A binder for this site on the Group-specific protein from Bacillaceae has to suit two kinds of surface at once. The target's helices present aliphatic and aromatic side chains, while the neighboring loops offer hydroxyls, carboxylates and backbone groups that need partners if they lose their water. The binder here is a helical miniprotein of 88 residues.

Target sequence: MSESSSIQALLLFQIEKLSQAFHYDFLYEEDQQGTLCQILLRDDNGSIVATPLSFHMLINEDTGKGELIFYHEHGEFRRQKFDIYTEGSIVKLLLFIQERLQVNQ

Starting binder: NEKKLIKRLLRSFRLQFNEFTEILVKNGATLEEAIEFKKKFKELFKKVLERHGGYDEKEILKEVEEGEVSFLASDEEFEEYYERLKRQ

Here is the predicted structure of the unmutated complex.
Amino acid sequence: MSESSSIQALLLFQIEKLSQAFHYDFLYEEDQQGTLCQILLRDDNGSIVATPLSFHMLINEDTGKGELIFYHEHGEFRRQKFDIYTEGSIVKLLLFIQERLQVNQ
Amino acid sequence: NEKKLIKRLLRSFRLQFNEFTEILVKNGATLEEAIEFKKKFKELFKKVLERHGGYDEKEILKEVEEGEVSFLASDEEFEEYYERLKRQ
């Protein structure tokens, strides 16, 4: 975990807690495009049995703007931009994620 | 007009913090987790303020004294807010 605050660190923390609330695992890793994030369901053996949500997180920490690119099994189905200076923009992302996790329960 | 910008940023960040905290607590976050989130949010805000000409916590607190809960509030004041959210 980064020792400095960042938009990425704040979003990853919030999304992890949201995932845990719905009993999902949250994994993320950096790649060439950005941060690849996966919200997963595992069985008792640790095998992945579902992926309710998968997305890339692309953030420009200098401008405070970013984008989440959401995937289903056939590819991208949604892009959601955000801006920390725009009231409500990040909350809309979190509410969308929450809704998707609720539906997949 | 630097003070106007800072006041607008404070309002925006306070409203977002309240909404984030409600989502977090509504979904079962513990007090410790909510305090950790508050700390991260405050650190982000300080970083943003430094980009816009500096940080004066005393002056900023005068501008947000009216808020019921603020990411700049003490952990004790924040705990009261947390408990109220849990009861809702």

Every structure and binding effect described is a computer prediction, with nothing measured. Each design alters the working design, meaning the best so far, and its changes are carried forward only if it does better.

## Design 1: N27D + E33I

Binder N27 lies against target L18 and A21 and hydrogen-bonds to target Q98, while binder E33 forms a salt bridge with target K17. Predicted binding after N27D + E33I is far worse than that of the starting design. No reliable placement of the binder emerges. Disturbing either polar interaction could be responsible, and both changes are dropped.

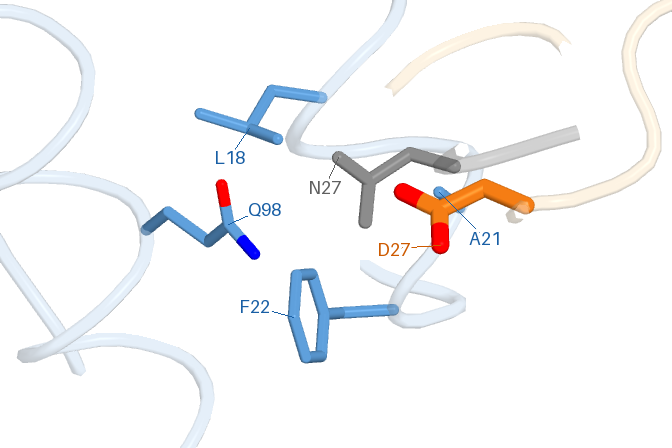
N27D beside target L18, A21, F22 and Q98, with the old side chain gray, the new one orange and target residues blue. Dashes in these pictures mark polar contacts in a single prediction; the description keeps to bonds found in a majority of the models.

## Design 2: E36V + K40V

On the binder's second helix, E36 and K40 both lean on target F13. When E36V + K40V is applied, contact with the target should weaken. The model cannot settle on a bound arrangement. Valine may be too short to replace the carbon stems of these charged residues, and it is also a poorer helix former.

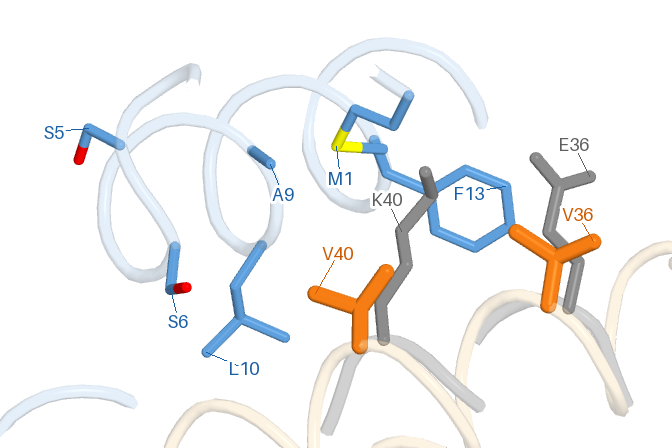
E36V and K40V near target A9, L10 and F13.

## Design 3: R51E

Binder R51 hydrogen-bonds to the backbone of target E61 and touches target D62. R51E is predicted to be strongly favorable for binding, and this becomes the working design. The glutamate hydrogen-bonds to target S6, despite sitting near the like charge of target E61. Elsewhere, binder Q16 gains a hydrogen bond to target Q14, and binder R11 loses its salt bridge to target E87. The serine bond may help seat the whole binder better, outweighing the repulsion.

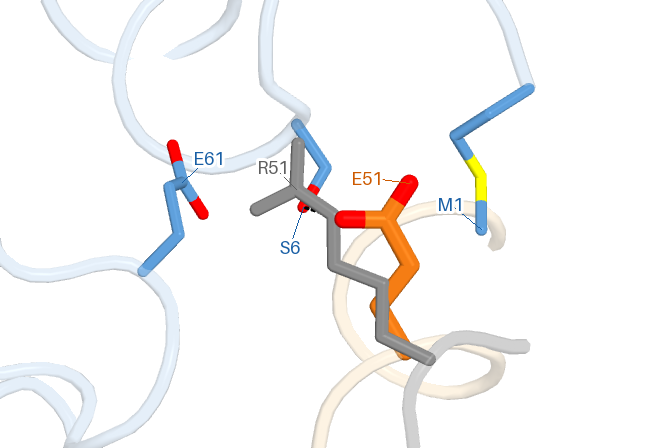
R51E with target S6 and E61, the old binder overlaid on the new pose.

## Design 4: K40L + L44F

Binder K40 touches target F13, and binder L44 nestles among target A9, L10 and F13. Once K40L + L44F is in the sequence, affinity is expected to be lower. The new leucine still meets target F13, but the phenylalanine reaches target I7, L10 and I84, and the binder shifts. The ring may be too bulky here, though its effect is not isolated.

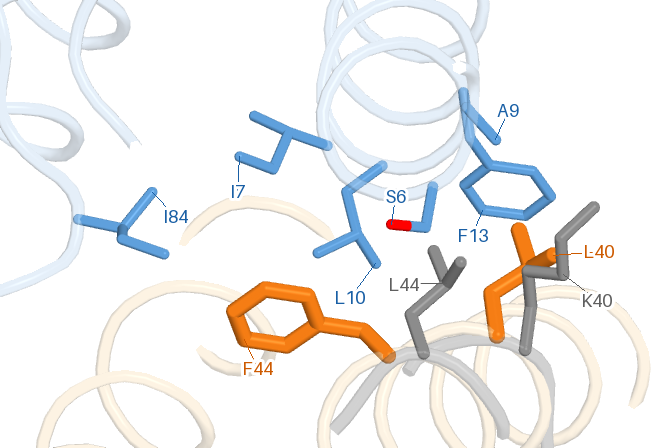
K40L and L44F among target I7, L10, F13 and I84, the old binder overlaid on the new pose.

## Design 5: S12L + Q16S

On the binder's first helix, S12 hydrogen-bonds to the backbone of target I84, and Q16 bonds to target Q14 while touching target I90. Of the working design and the S12L + Q16S variant, the better predicted binder is by far the working design. The variant has no dependable docked position. Leucine's side chain cannot hydrogen-bond and serine lacks glutamine's reach, so both links are plausibly lost.

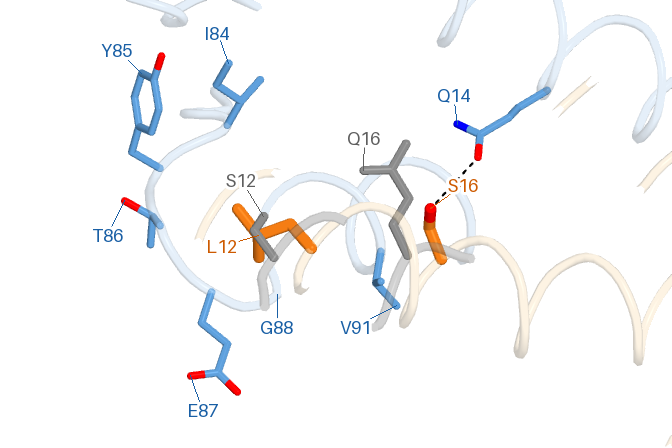
S12L and Q16S near target Q14, I84 and V91.

## Design 6: R11H

Binder R11 now only grazes target E87. Computed binding after R11H is on par with that of the working design, so arginine stays. Histidine makes equally little contact, suggesting that there is little here to lose.

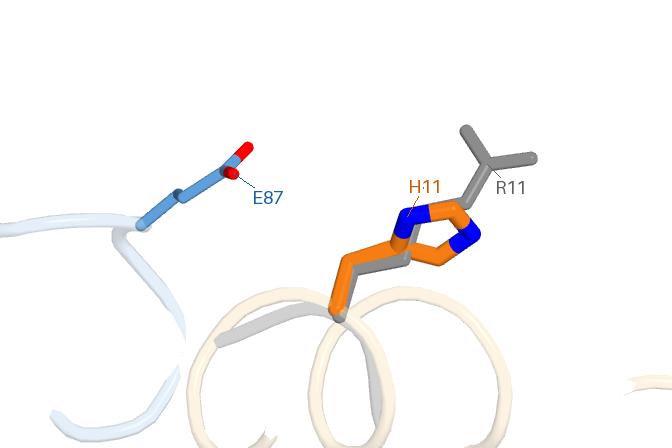
R11H beside target E87.

## Design 7: L44F + E51S

Binder L44 sits against target A9, L10 and F13, and binder E51 bonds to target S6. With L44F + E51S applied, the hold on the target should weaken greatly. The serine finds no lasting partner, the ring again reaches target I7 and I84, and the binder moves, breaking the bond from its S12 to target I84. Either change could contribute.

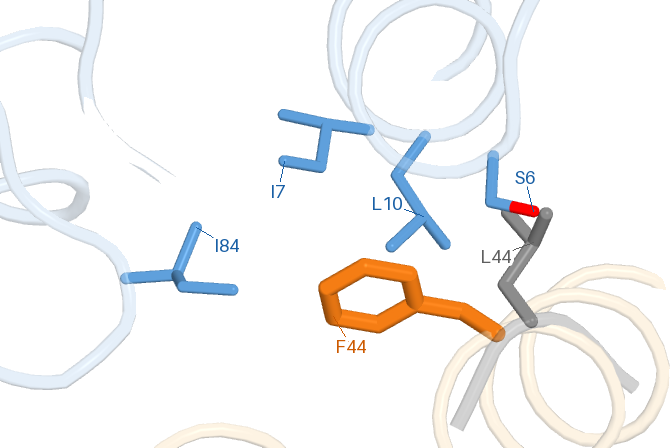
L44F among target S6, I7, L10 and I84, the old binder overlaid on the new pose.

## Design 8: L24M + E51K

Binder L24 rests on target K17, while binder E51 bonds to target S6 near target E61. L24M + E51K is modelled as highly unfavorable for binding. Methionine meets target F13 and Q14, lysine bonds to the backbone of target D62, and binder L5, L9 and S12 lose contacts with target I84 or Y85. A positive charge looks attractive beside an acidic loop, but may draw the binder out of position.

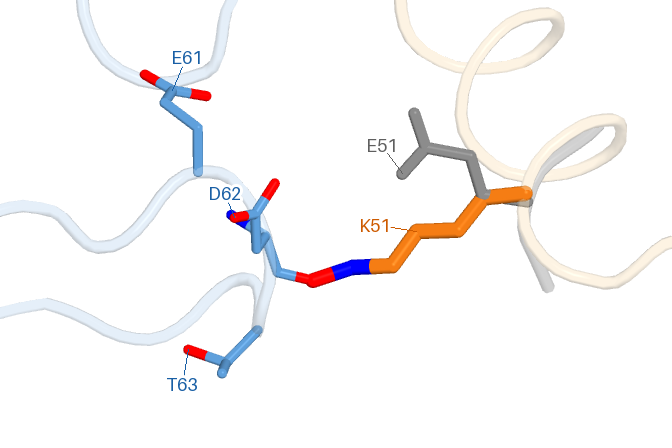
E51K near target E61, D62 and T63, the old binder overlaid on the new pose.

## Design 9: K40M

Binder K40 lies along the ring of target F13. With K40M in the sequence, predicted affinity is about unchanged, and lysine is retained. Methionine covers target A9 and L10 as well, but the binder shifts and gives up some contacts with target I84 and Y85. The gains and losses appear to cancel.

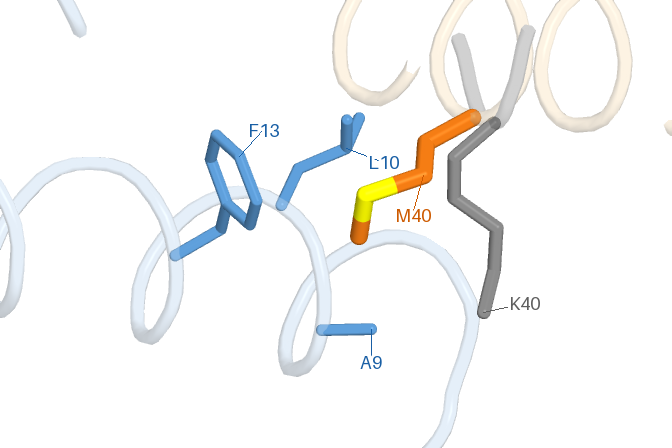
K40M against target A9, L10 and F13, the old binder overlaid on the new pose.

## Design 10: S12N + F20Y

Binder S12 bonds to the backbone of target I84, and binder F20 contacts target Q14, K17, L18 and L94. Between the working design and the S12N + F20Y variant, the prediction heavily favors the working design. Yet asparagine bonds to the target backbone at I84, T86 and G88, and tyrosine keeps most of the ring's neighbors. The contacts do not explain the drop, although burying extra polar groups can cost more than their bonds repay.

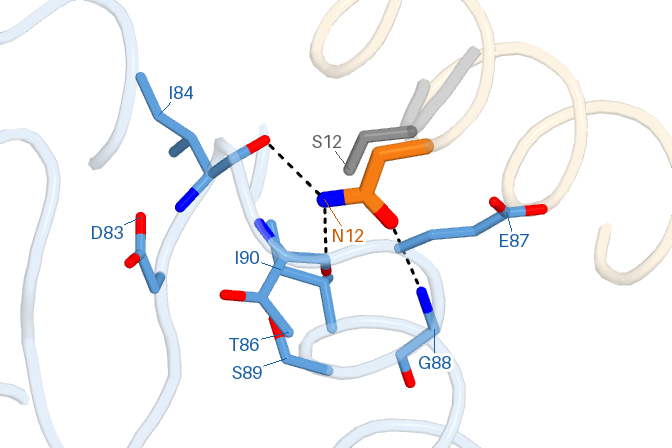
S12N beside target I84, T86, E87 and G88.

## Design 11: Q16I + H52N

Binder Q16 hydrogen-bonds to target Q14. Binder H52 touches target I7 and I84 and hydrogen-bonds with target E61 and Y85. Modelled binding after Q16I + H52N is worse than that of the working design. Isoleucine meets target I90 and V91 but cannot replace the hydrogen bond, and asparagine scarcely reaches the target. Lost polar links at either position are a likely cause.

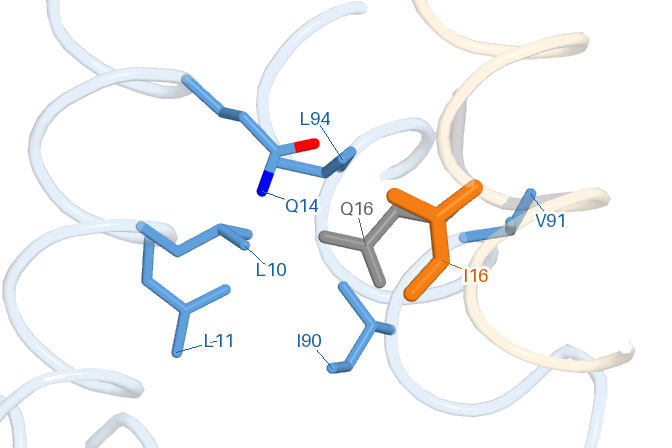
Q16I among target Q14, I90 and V91.

## Design 12: L9V + S12N

Binder L9 covers target I84 and Y85, next to the bond from binder S12 to the target backbone. When L9V + S12N is applied, the interaction should weaken. Valine keeps both neighbors, and asparagine bonds widely along the target loop. As in design 10, added hydrogen bonds accompany a poorer result, though looser packing by valine could also be responsible.

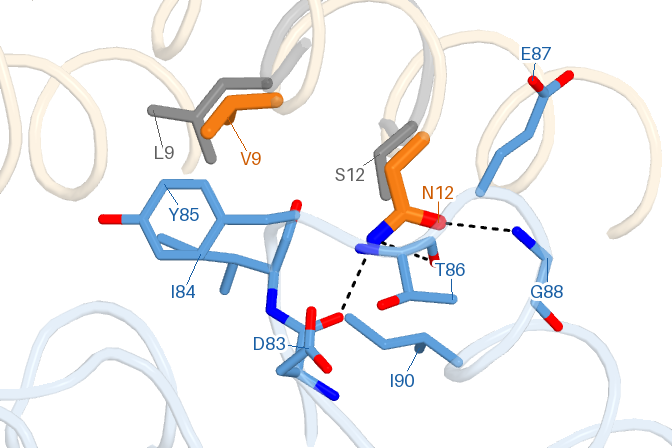
L9V and S12N along the target stretch from D83 to G88.

## Design 13: E51H

Binder E51 accepts a hydrogen bond from target S6, close to the negative charge of target E61. E51H is predicted to be very unfavorable for binding. Histidine merely brushes target Y85, and the binder shifts, losing contacts at its L5, L9 and S12. This single change isolates the value of glutamate, which seems to help position the neighboring helix as well as its own.

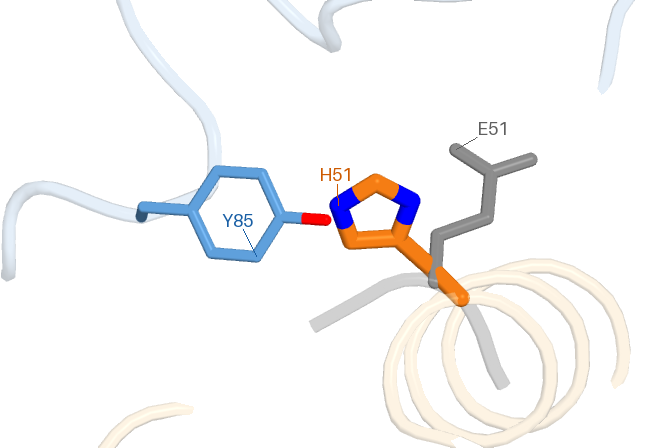
E51H near target Y85, the old binder overlaid on the new pose.

## Design 14: F45A + H52R

Binder F45 hardly reaches target L10, whereas binder H52 engages target I7, E61, I84 and Y85. Once F45A + H52R is in the sequence, computed affinity is much higher, and this becomes the working design. Alanine stays marginal, and arginine keeps target I7 and the backbone bond to target E61. Binder V48 now meets target I7, and binder R14 pairs with target E87. Arginine may suit the acidic loop, or removing the ring may let the helices settle, but neither change can be credited alone.

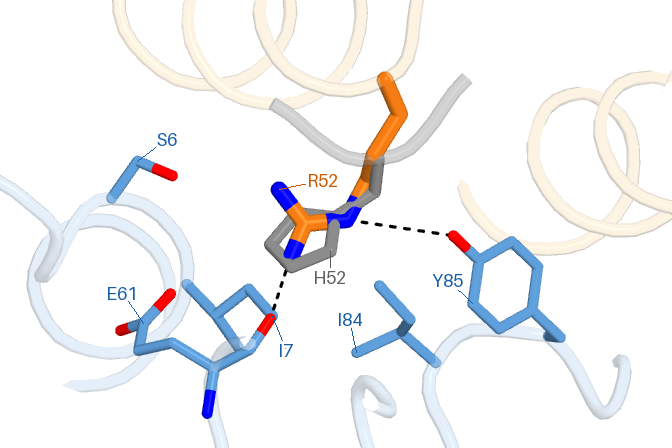
H52R among target S6, I7, E61, I84 and Y85.

## Design 15: L15E + E80R

Binder L15 touches target E87 and V91, while binder E80 has no persistent target partner. Of the working design and the L15E + E80R variant, neither is the better predicted binder, so the changes are set aside. The new glutamate bonds to the backbone of target G88, perhaps offsetting repulsion from target E87. The arginine stays out of the interface.

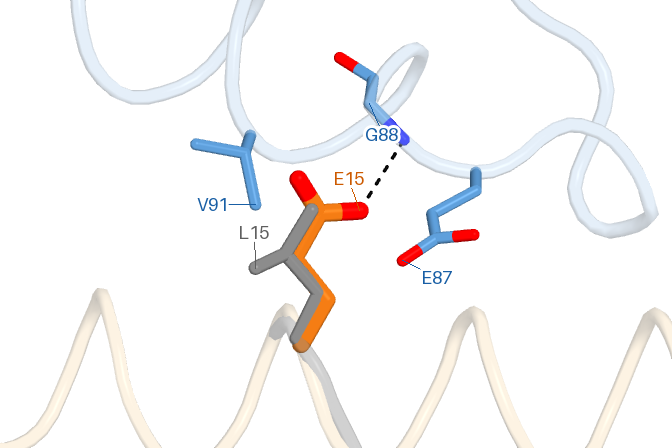
L15E beside target E87, G88 and V91.

## Design 16: R11L

Binder R11 makes only glancing contact with target E87. Expected binding after R11L matches that of the working design, which is kept. Leucine is just as peripheral, consistent with the tolerance seen for histidine.

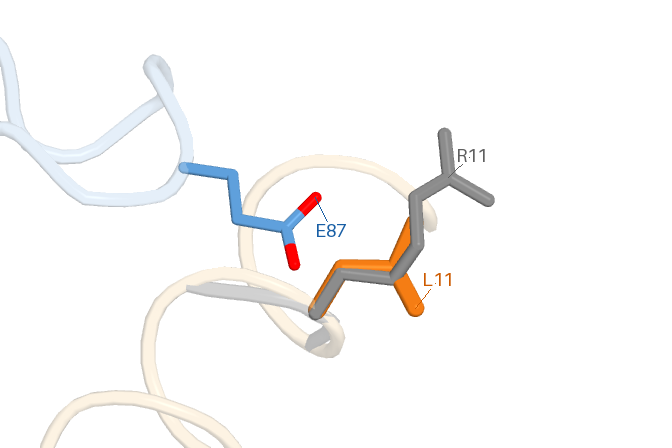
R11L next to target E87.

## Design 17: F13I + F20V

The binder's own F13 touches target L10, and its F20 lies among target Q14, K17, L18 and L94. When F13I + F20V is applied, binding should strengthen, and both changes enter the working design. Isoleucine has no stable target contact, and valine only skims the surface. However, binder I23, F37 and V48 gain contacts with target L18, K17 and L10, respectively. Less bulk at one or both positions may let the surrounding side chains fit more closely.

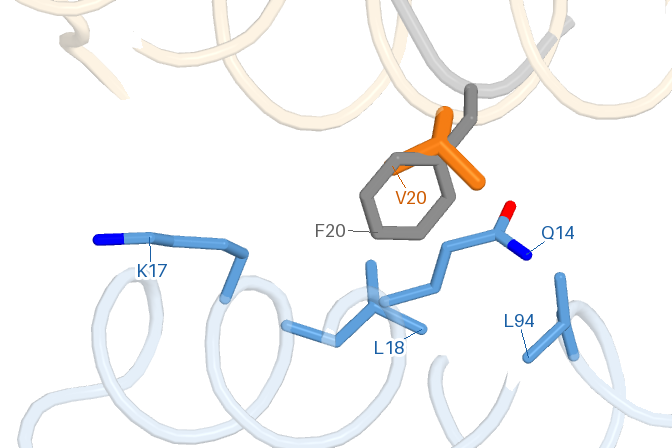
F20V facing target Q14, K17, L18 and L94.

## Design 18: L9G

Binder L9 presses against target I84 and Y85. L9G is computed to be severely unfavorable for binding. Glycine retains only a trace of contact with target Y85, and the binder changes position. Removing the side chain probably uncovers a hydrophobic patch, and glycine may also loosen the helix.

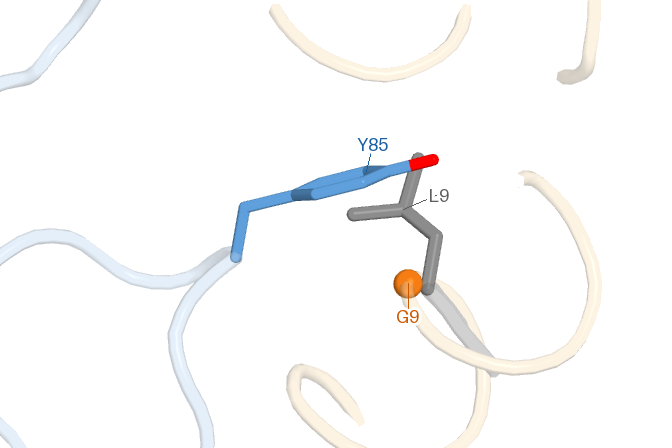
L9G beside target Y85, the old binder overlaid on the new pose.

## Design 19: R11K + F37L

In the current working design, binder R11 forms a salt bridge with target E87, and binder F37 rests on target F13 and K17. Of this design and the R11K + F37L variant, the working design is predicted to bind far better. Lysine loses hold of the target, leucine meets target F13 and Q14, and the binder slides. The earlier tolerance at position 11 points toward the lost ring as the cause, but those designs had no salt bridge there to lose.

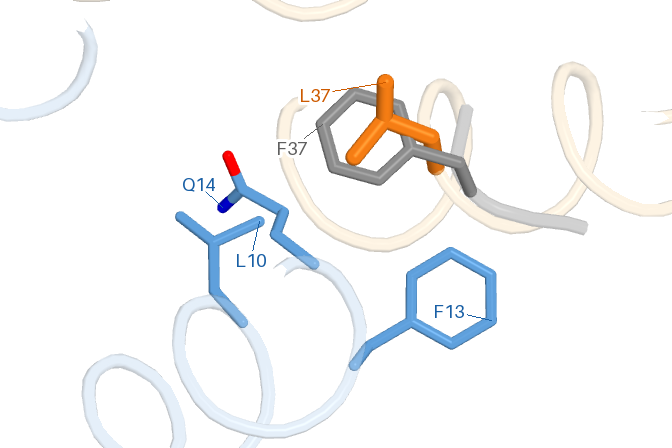
F37L near target L10, F13 and Q14, the old binder overlaid on the new pose.

## What the target asks of a binder

Design 17 is the best overall. It carries F13I + F20V + F45A + R51E + H52R, has a confidently modelled interface, and is predicted to bind far better than the start.

Final sequence: NEKKLIKRLLRSIRLQFNEVTEILVKNGATLEEAIEFKKKFKELAKKVLEERGGYDEKEILKEVEEGEVSFLASDEEFEEYYERLKRQ

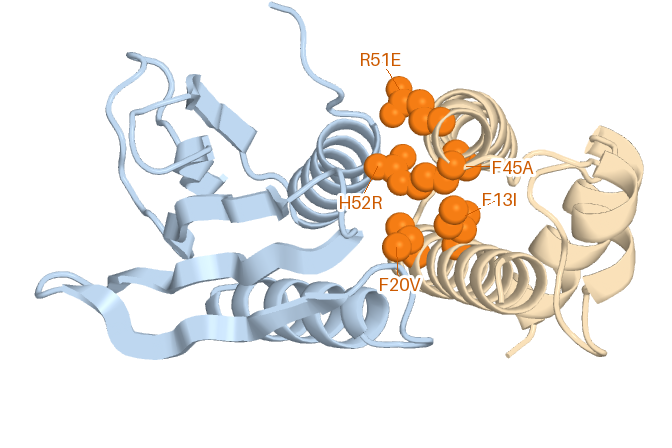
The final complex, with the target pale blue, the binder pale orange and side chains that differ from the start as orange spheres.

On the binder's first helix, the predictions favor leucines at positions 5 and 9 over the patch formed by target I84 and Y85. They also favor a small serine at 12 bonding to the target backbone, and a glutamine at 16 long enough to reach target Q14. On the second helix, aromatic F37 and F41 and aliphatic L44 and V48 cover the target face bearing I7, L10 and F13. The clearest polar preference is glutamate at binder position 51, which ends up bonding to target S4 and S6, while binder R52 beside it forms a salt bridge with target E61.

Smaller hydrophobic residues are favored at binder positions 13, 20 and 45, although that evidence comes from paired changes. Positions 11, 15 and 80 show some tolerance, as does 40 for methionine. The predictions argue against removing the side chain at 9 or replacing the glutamate at 51. Less conclusively, they disfavor larger residues at 12 and 44 and the loss of the ring at 37. Above all, they favor keeping both helices seated, since an added local contact brings no predicted benefit when the binder's hold on the target loop slips in exchange.